The target is the ribosome assembly RNA-binding protein YhbY from a Coxiellaceae bacterium, or possibly one domain of it: MNKHELLELRRECHHLKPVIWLGNQGYTDAVAAEIERALDSHELIKIKVNTADKAERDSLANHLCESHHAELIQRIGQTVCIYRESGDNE

The starting binder is a nanobody of 118 residues: EVQLVESGGGLVQAGGSLRLSCAASGSISRVDRSRWYRQAPGKQRELVASIFSSGFAKYVDSVKGRFTISRDNAENTLYLQMNSLKPEDTAVYYCWDIAYGADGVEYWGQGTQVTVSS

Predicted complex (target, then binder):
């Protein structure tokens, strides 16, 4: 991803509302399936990460990106935006 | 129920231009992303261009520099300006919107024919 694309996606992130919430149950198989569906639909999504520990939020954000082959676009407070271009030859 | 309606298609000579429009019959809450797709006879429907609500646009390589996607949010209308048209651009063009949300509701148009003669 080039710098221009990253900056444009960050601008988009500021207007998004979270579509997925990671609560006390953490990163489950059900949440993983929700994230896959949301990335396929929207490509760029905002996820609310409700943890008190910043280090845990950072670790979880990295895990989300690795597990879903997504790029980290921006962290804003307790939210994270991730992006995956859909393989859209549909 | 919301429906998308394309217009602006037609017959044009190679090198010419057309501007496609896509209007919604009702209100679509929080449009996340809009796209133009096209389908040539006997081929799969393919992505042409995509635009986020912020105005960030992406194009497939075959139309870069020739086509411009844009959206008028006040009029809730999506556009595709097509310049330097080639016979290979001949297809039915479809507009597509998706509402941002957990359910990701998609809306499709019925299509408009674009024919580019040599």

The target's site takes in helical residues (E5, E8, L9, R11, E12, S41, H42), strand residues (L44, I45, K46, Y83) and loops that include L16, K17, V19, E43, E85 and D88. It is largely acidic, with some hydrophobic and basic side chains. Numbering runs sequentially along each chain, with no antibody scheme, and every mutation is in the binder.

All structures and outcomes here are computed, and no experiment backs them. Each round is compared with the working design, the best one up to that point.

## Round 1: position 52

Q: What happens when F52W enlarges an aromatic ring in CDR2?

A: Predicted binding is essentially unchanged, and F52 stays. Phenylalanine rests against the target's L9 and E12, while tryptophan keeps only E12. The larger ring seems to fit without offering any advantage.

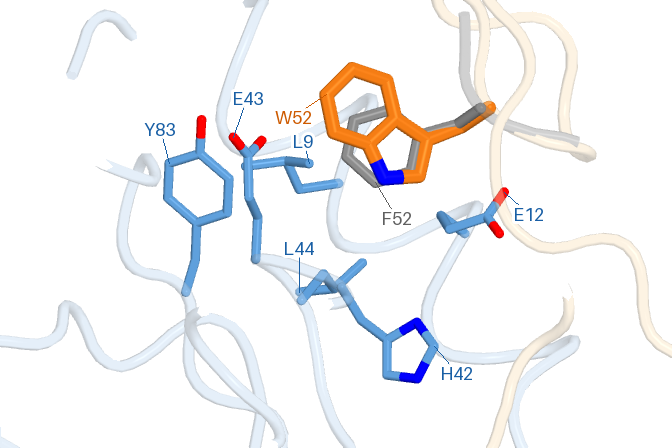
F52W near target L9, E12, L44 and Y83, with the old side chain gray, the new one orange and the target's residues blue. Only one of the repeated predictions is pictured each time, with dashes for its possible hydrogen bonds; the text follows the consensus of the predictions, so the two can differ.

## Round 2: position 35

Q: How does a charge reversal in CDR1, R35E, fare?

A: It scores far below the working design and is dropped. R35 forms salt bridges with the target's E43 and D88, and the variant has no reliable pose. Glutamate probably turns attraction to those acids into repulsion.

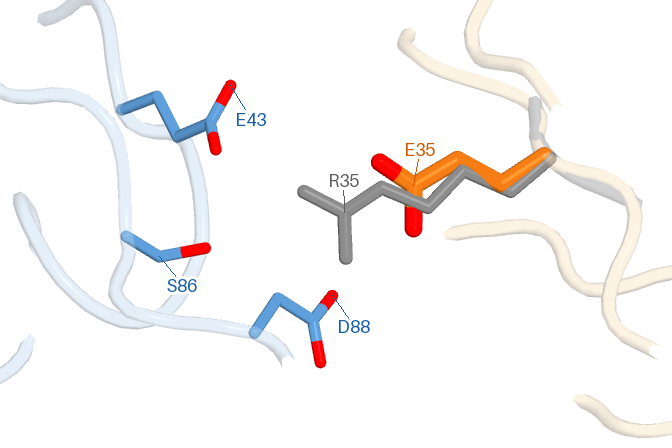
R35E laid onto the earlier design's pose, beside target E43, S86 and D88.

## Round 3: position 100

Q: What does Y100L do in CDR3?

A: Predicted affinity decreases sharply, so tyrosine remains. Y100 lies against the target's L16, K17, V19 and H42 and hydrogen-bonds to the backbone of K17 and K46. Leucine is hydrophobic but has neither ring nor hydroxyl, which may matter here, although the variant's placement is too uncertain to show it.

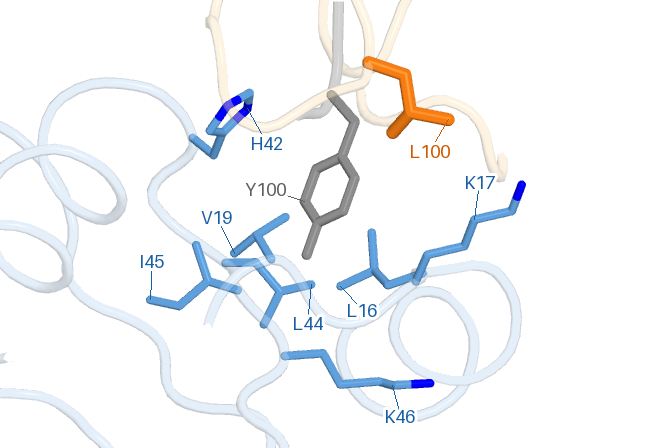
Y100L among target L16, K17, V19, H42 and K46.

## Round 4: positions 52 and 100

Q: And if Y100L comes together with F52K in CDR2?

A: This variant is expected to be a much weaker binder than the working design, and neither mutation is kept. It replaces the rings that meet the target at L9 and E12 and around K17, and it settles into no dependable pose. Since Y100L alone causes a large drop, lysine's own effect is unknown.

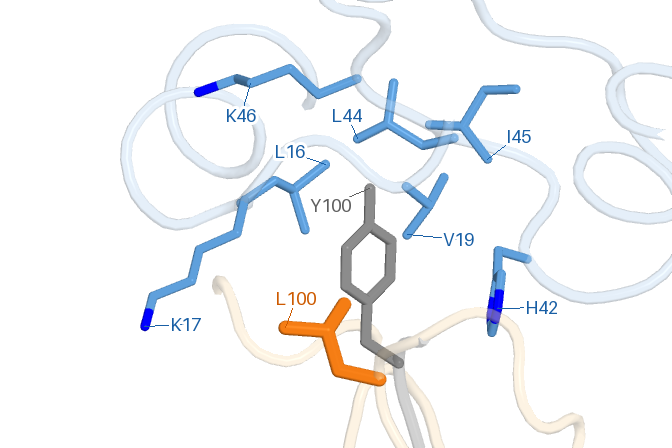
Y100L, from the double variant laid onto the earlier design's pose, near target L16, K17, V19 and H42.

## Round 5: positions 33 and 104

Q: What follows from R33E in CDR1 with G104R in CDR3?

A: Predicted binding is greatly reduced, and both are discarded. R33 hydrogen-bonds to the target backbone at S41 and H42, leans on H42 and E43, and forms a salt bridge with E43. The binder's G104 only grazes H42. The new pose is uncertain: an acid facing E43 could be responsible, but so could a bulky arginine replacing glycine.

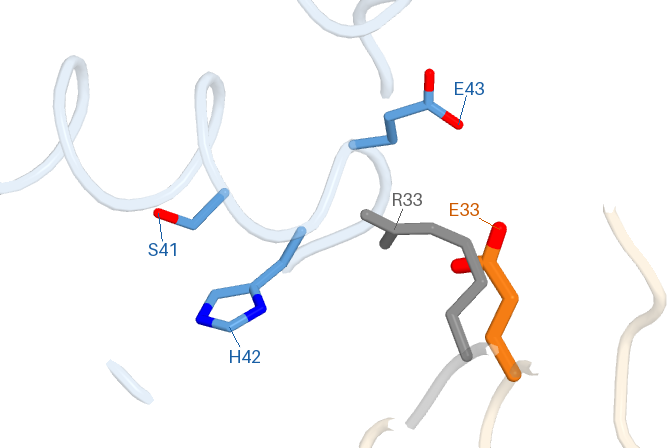
R33E beside target S41, H42 and E43.

## Round 6: position 100

Q: How does the small, branched side chain of Y100V perform?

A: Predicted affinity plainly decreases, and the working design stands. Valine is probably too short to reproduce tyrosine's contacts around the target's K17 and V19, and the variant cannot be placed with confidence. The contacts do not explain why the loss is smaller than with leucine.

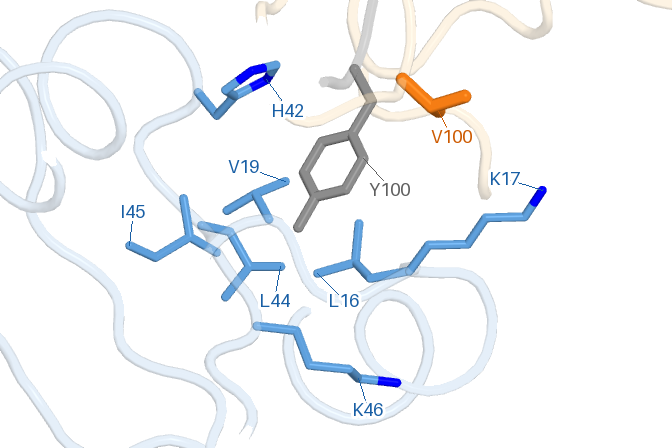
Y100V with target L16, K17, V19, H42 and K46.

## Round 7: position 58

Q: What comes of K58M, a long neutral side chain in place of a charged one in CDR2?

A: The variant scores far below the working design, which keeps its lysine. K58 makes salt bridges with the target's E5 and E85 and a hydrogen bond to Y83. With methionine, no trustworthy pose emerges. The two are similar in length, so the charged amino group is likely what counts.

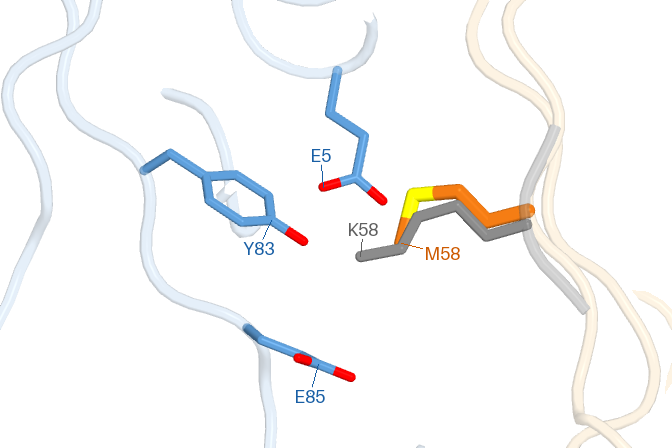
K58M near target E5, Y83 and E85.

## Round 8: position 54

Q: S54A removes a hydroxyl from CDR2. What is the effect?

A: Predicted binding is improved, and S54A enters the working design. Alanine gives up serine's side-chain hydrogen bond to the target's E12 but retains the backbone bond and the packing. The binder's S53, G55 and F56 each gain a backbone hydrogen bond to E12, and its D32 no longer sits close to that like charge. Losing the hydroxyl apparently lets the loop's backbone cradle the glutamate.

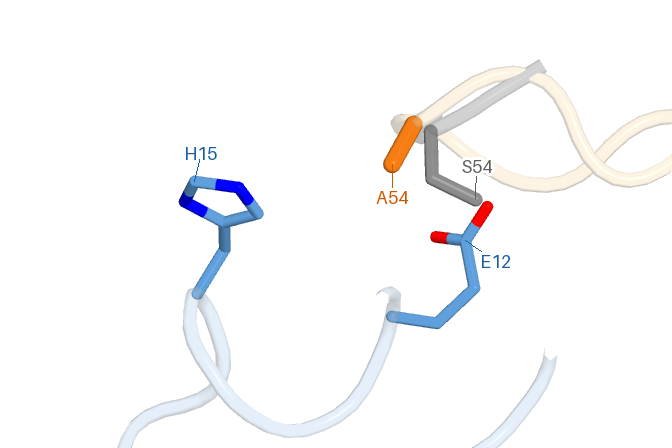
S54A beside target E12 and H15.

## Round 9: positions 54 and 100

Q: How do A54T in CDR2 and Y100F in CDR3 do together?

A: Predicted affinity decreases steeply, so neither goes forward. A54 sits against the target's E12, Y100 bonds to the target backbone at K17 and K46, and the variant lacks a credible pose. Threonine may crowd the loop around E12, or phenylalanine may miss tyrosine's hydroxyl. This round cannot separate the two.

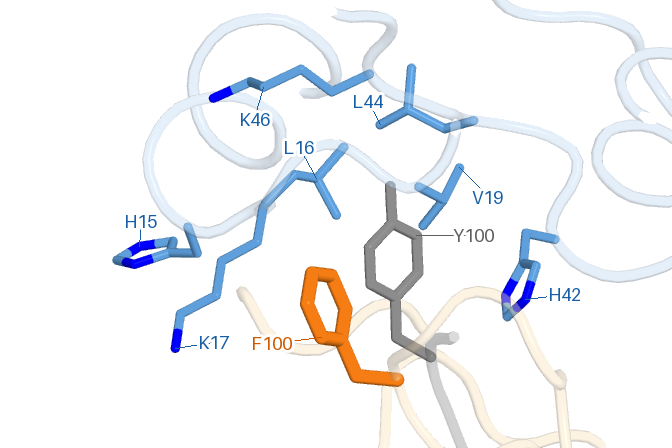
Y100F among target L16, K17, V19, H42 and K46.

## Round 10: position 32

Q: What happens when D32Y puts a ring into CDR1?

A: It scores level with the working design and is not adopted. Aspartate touches and hydrogen-bonds to the target's H42, whereas tyrosine lies against L16, H42 and L44 and bonds to the L44 backbone. The binder's R33 and K58 gain salt bridges to target E43, while K58 loses the one to E5. A broader footprint need not improve the prediction.

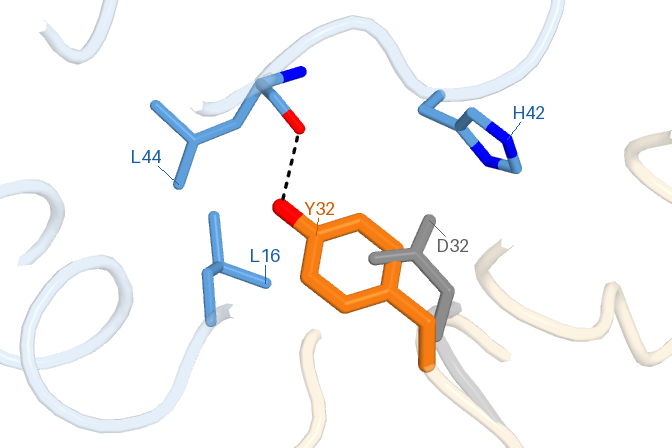
D32Y with target L16, H42 and L44.

## Round 11: positions 99 and 100

Q: What is the result of two neighboring CDR3 mutations, A99P and Y100H?

A: Predicted binding is about unchanged, and the working design stays as it is. Proline, like alanine, merely brushes the target's H42. Histidine keeps the packing on K17 and V19, loses L16 and H42, and bonds to the backbone of P18 instead of K17 and K46. The binder's R33 loses its H42 contacts and gains a salt bridge to target E43, and its A54 reaches target H15. These shifts may offset one another.

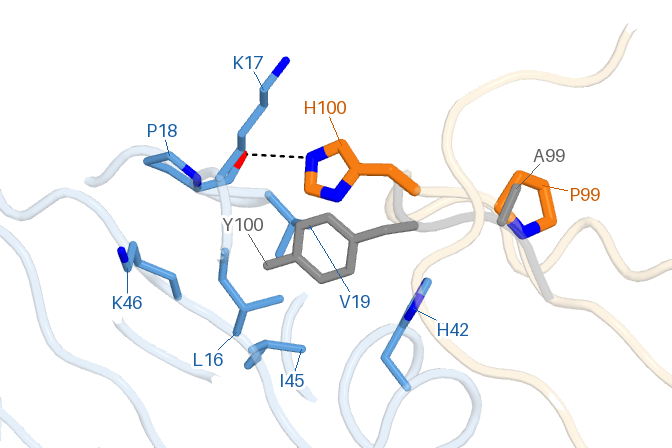
Y100H and A99P near target K17, P18, V19 and H42.

## Round 12: position 56

Q: How does F56V, which shrinks a CDR2 side chain, turn out?

A: A far weaker binder is expected, and F56 is retained. Its ring spreads over the target's E5, E8, L9 and E12, while its backbone bonds to E12. The valine variant has no well-defined pose, plausibly because so short a side chain cannot cover that helix face.

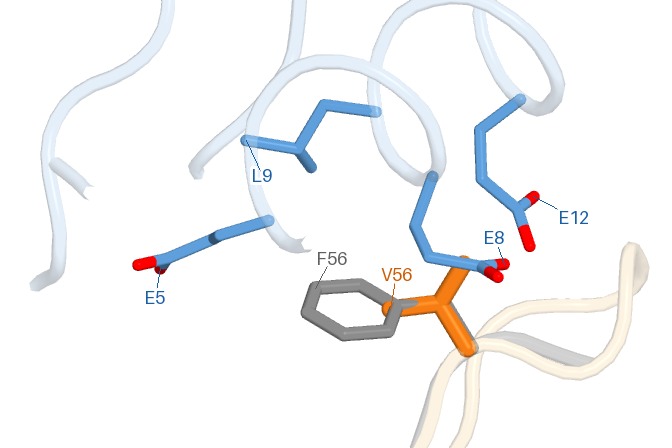
F56V laid onto the earlier design's pose, against target E5, E8, L9 and E12.

## Round 13: position 100

Q: What does isoleucine do in CDR3, as Y100I?

A: Predicted binding is clearly reduced, so the mutation is left behind. Tyrosine's packing and backbone bonds around the target's K17 disappear, and isoleucine makes no lasting contact. The binder's A54 gains contacts with target R11 and H15, and R33 a salt bridge with target E43, but these apparently do not compensate.

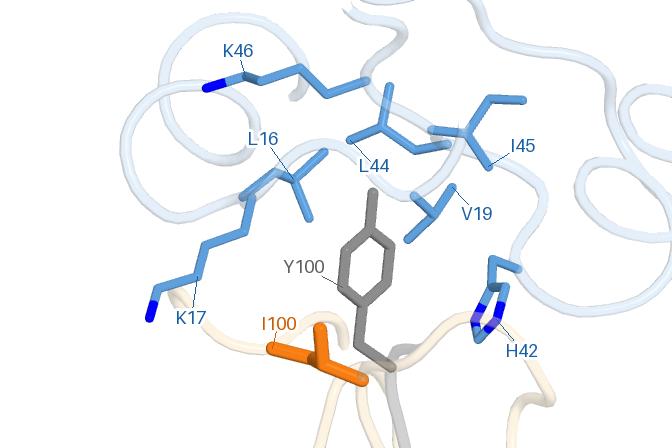
Y100I with target L16, K17, V19, H42 and K46.

## Round 14: position 100

Q: How does Y100V fare now that the working design carries S54A?

A: This time predicted affinity holds roughly steady, and Y100 stays. Valine keeps none of tyrosine's contacts, while the binder's A54 picks up the target's H15. Comparison with round 6 suggests that a firmer CDR2 makes tyrosine less necessary. The contacts do not explain why isoleucine still loses ground on this background.

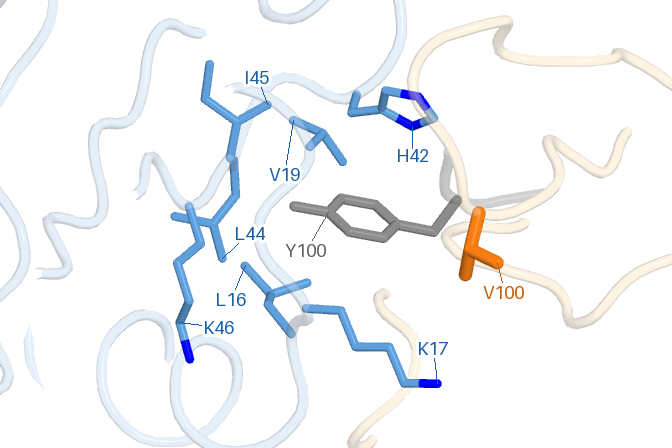
Y100V near target L16, K17, V19, H42 and K46.

## Round 15: positions 30 and 32

Q: What do R30D and D32N do to CDR1 as a pair?

A: Predicted affinity increases, and both join the working design. R30, which began near the like charge of the target's K17, has no stable contact by now, whereas D30 forms a salt bridge with K17. N32 gives up aspartate's contacts with target H42 and only skims L16 and L44. The binder's F52 gains target L44, and K58 loses its bridge to target E5. Better charge matching is a plausible cause, but neither mutation is tested alone.

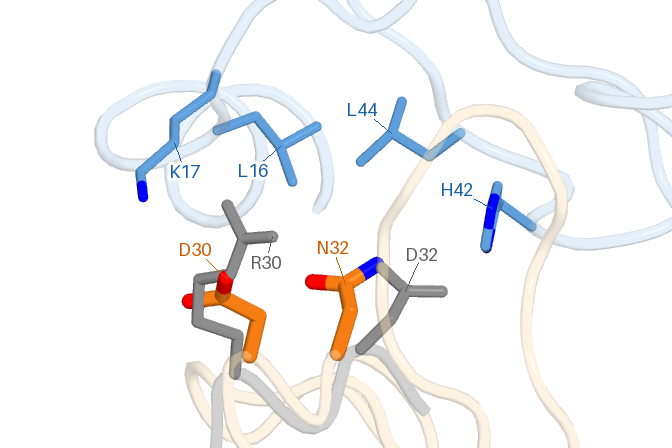
R30D and D32N with target L16, K17, H42 and L44.

## Round 16: position 33

Q: What happens when R33L swaps a CDR1 charge for a hydrophobic side chain?

A: The variant scores above the working design and replaces it. Leucine loses arginine's salt bridge to the target's E43 and its bonds to the S41 and H42 backbone, yet still nestles against H42 and E43. The binder's F52 also gains target Y83. Position 33 seems to need a snug fit more than a positive charge, so the lost salt bridge alone is unlikely to explain round 5.

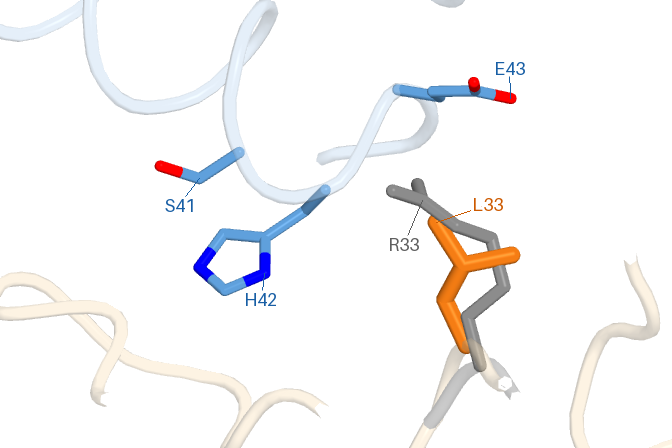
R33L beside target S41, H42 and E43.

## Round 17: position 101

Q: What is the effect of G101S, a small addition to CDR3?

A: Predicted binding is effectively unchanged, and glycine remains. Both residues hydrogen-bond to the target's H42 through their own backbone, so the added side chain appears to contribute little.

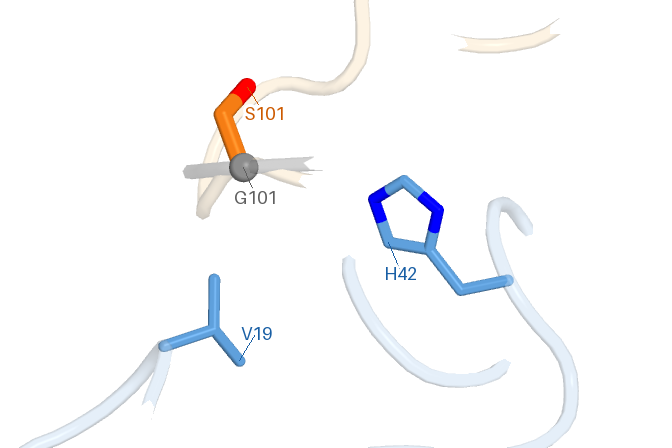
G101S near target V19 and H42.

## Round 18: positions 35 and 98

Q: How does R35N in CDR1 combine with I98L in CDR3?

A: The pair scores far below the working design, and neither is kept. R35 holds a salt bridge to the target's E43, I98 sits against S41 and H42, and the variant's pose is unreliable. Losing the charge would fit round 2, but leucine's different branching could also matter.

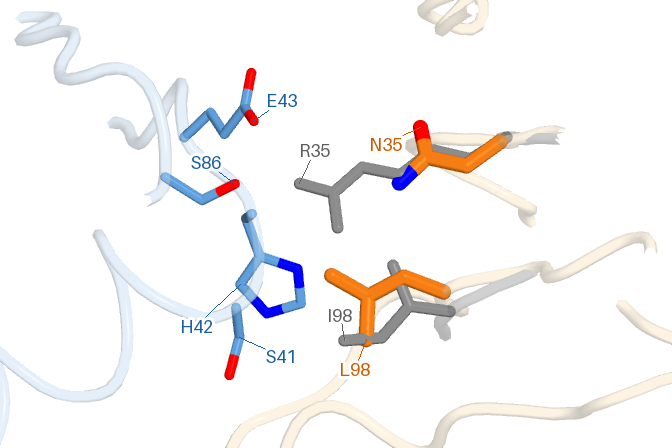
R35N and I98L laid onto the earlier design's pose, with target S41, H42, E43 and S86.

## The resulting design

The best design overall comes from round 16 and carries R30D, D32N, R33L and S54A. It is expected to be a far stronger binder than the starting nanobody, and its interface is predicted with confidence.

Its sequence is: EVQLVESGGGLVQAGGSLRLSCAASGSISDVNLSRWYRQAPGKQRELVASIFSAGFAKYVDSVKGRFTISRDNAENTLYLQMNSLKPEDTAVYYCWDIAYGADGVEYWGQGTQVTVSS

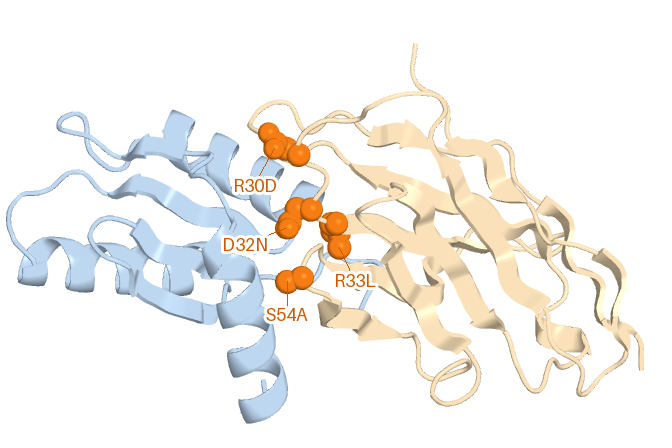
The whole final complex, with the target pale blue, the binder pale orange and the side chains that differ from the start as orange spheres.

## What this target wants

The predictions favor a CDR2 whose backbone, from S53 to F56, surrounds the target's E12, with alanine rather than serine at 54. They favor a broad ring at 56 to cover the target helix from E5 to E12. At 52, phenylalanine meets target E12, L44 and Y83, and tryptophan does about as well where tried.

Positive charge is favored at binder positions 35 and 58: in the final model R35 pairs with target E43, and K58 with E43 and E85. Position 33 does better with leucine, which sits alongside the binder's I98 on target H42. D30 and N32 are favored as a pair, although the D30 salt bridge is not among the final model's contacts.

In CDR3, tyrosine at 100 is the best-supported choice, packing among target L16, K17, V19, H42 and I45 and bonding to the target backbone. Nothing tried there beats it, though valine, or histidine with P99, matches it once A54 is present. Position 101 works through its backbone and accepts glycine or serine.

The predictions argue against an acid at 35, an uncharged methionine at 58, a small valine at 56, and leucine or isoleucine at 100.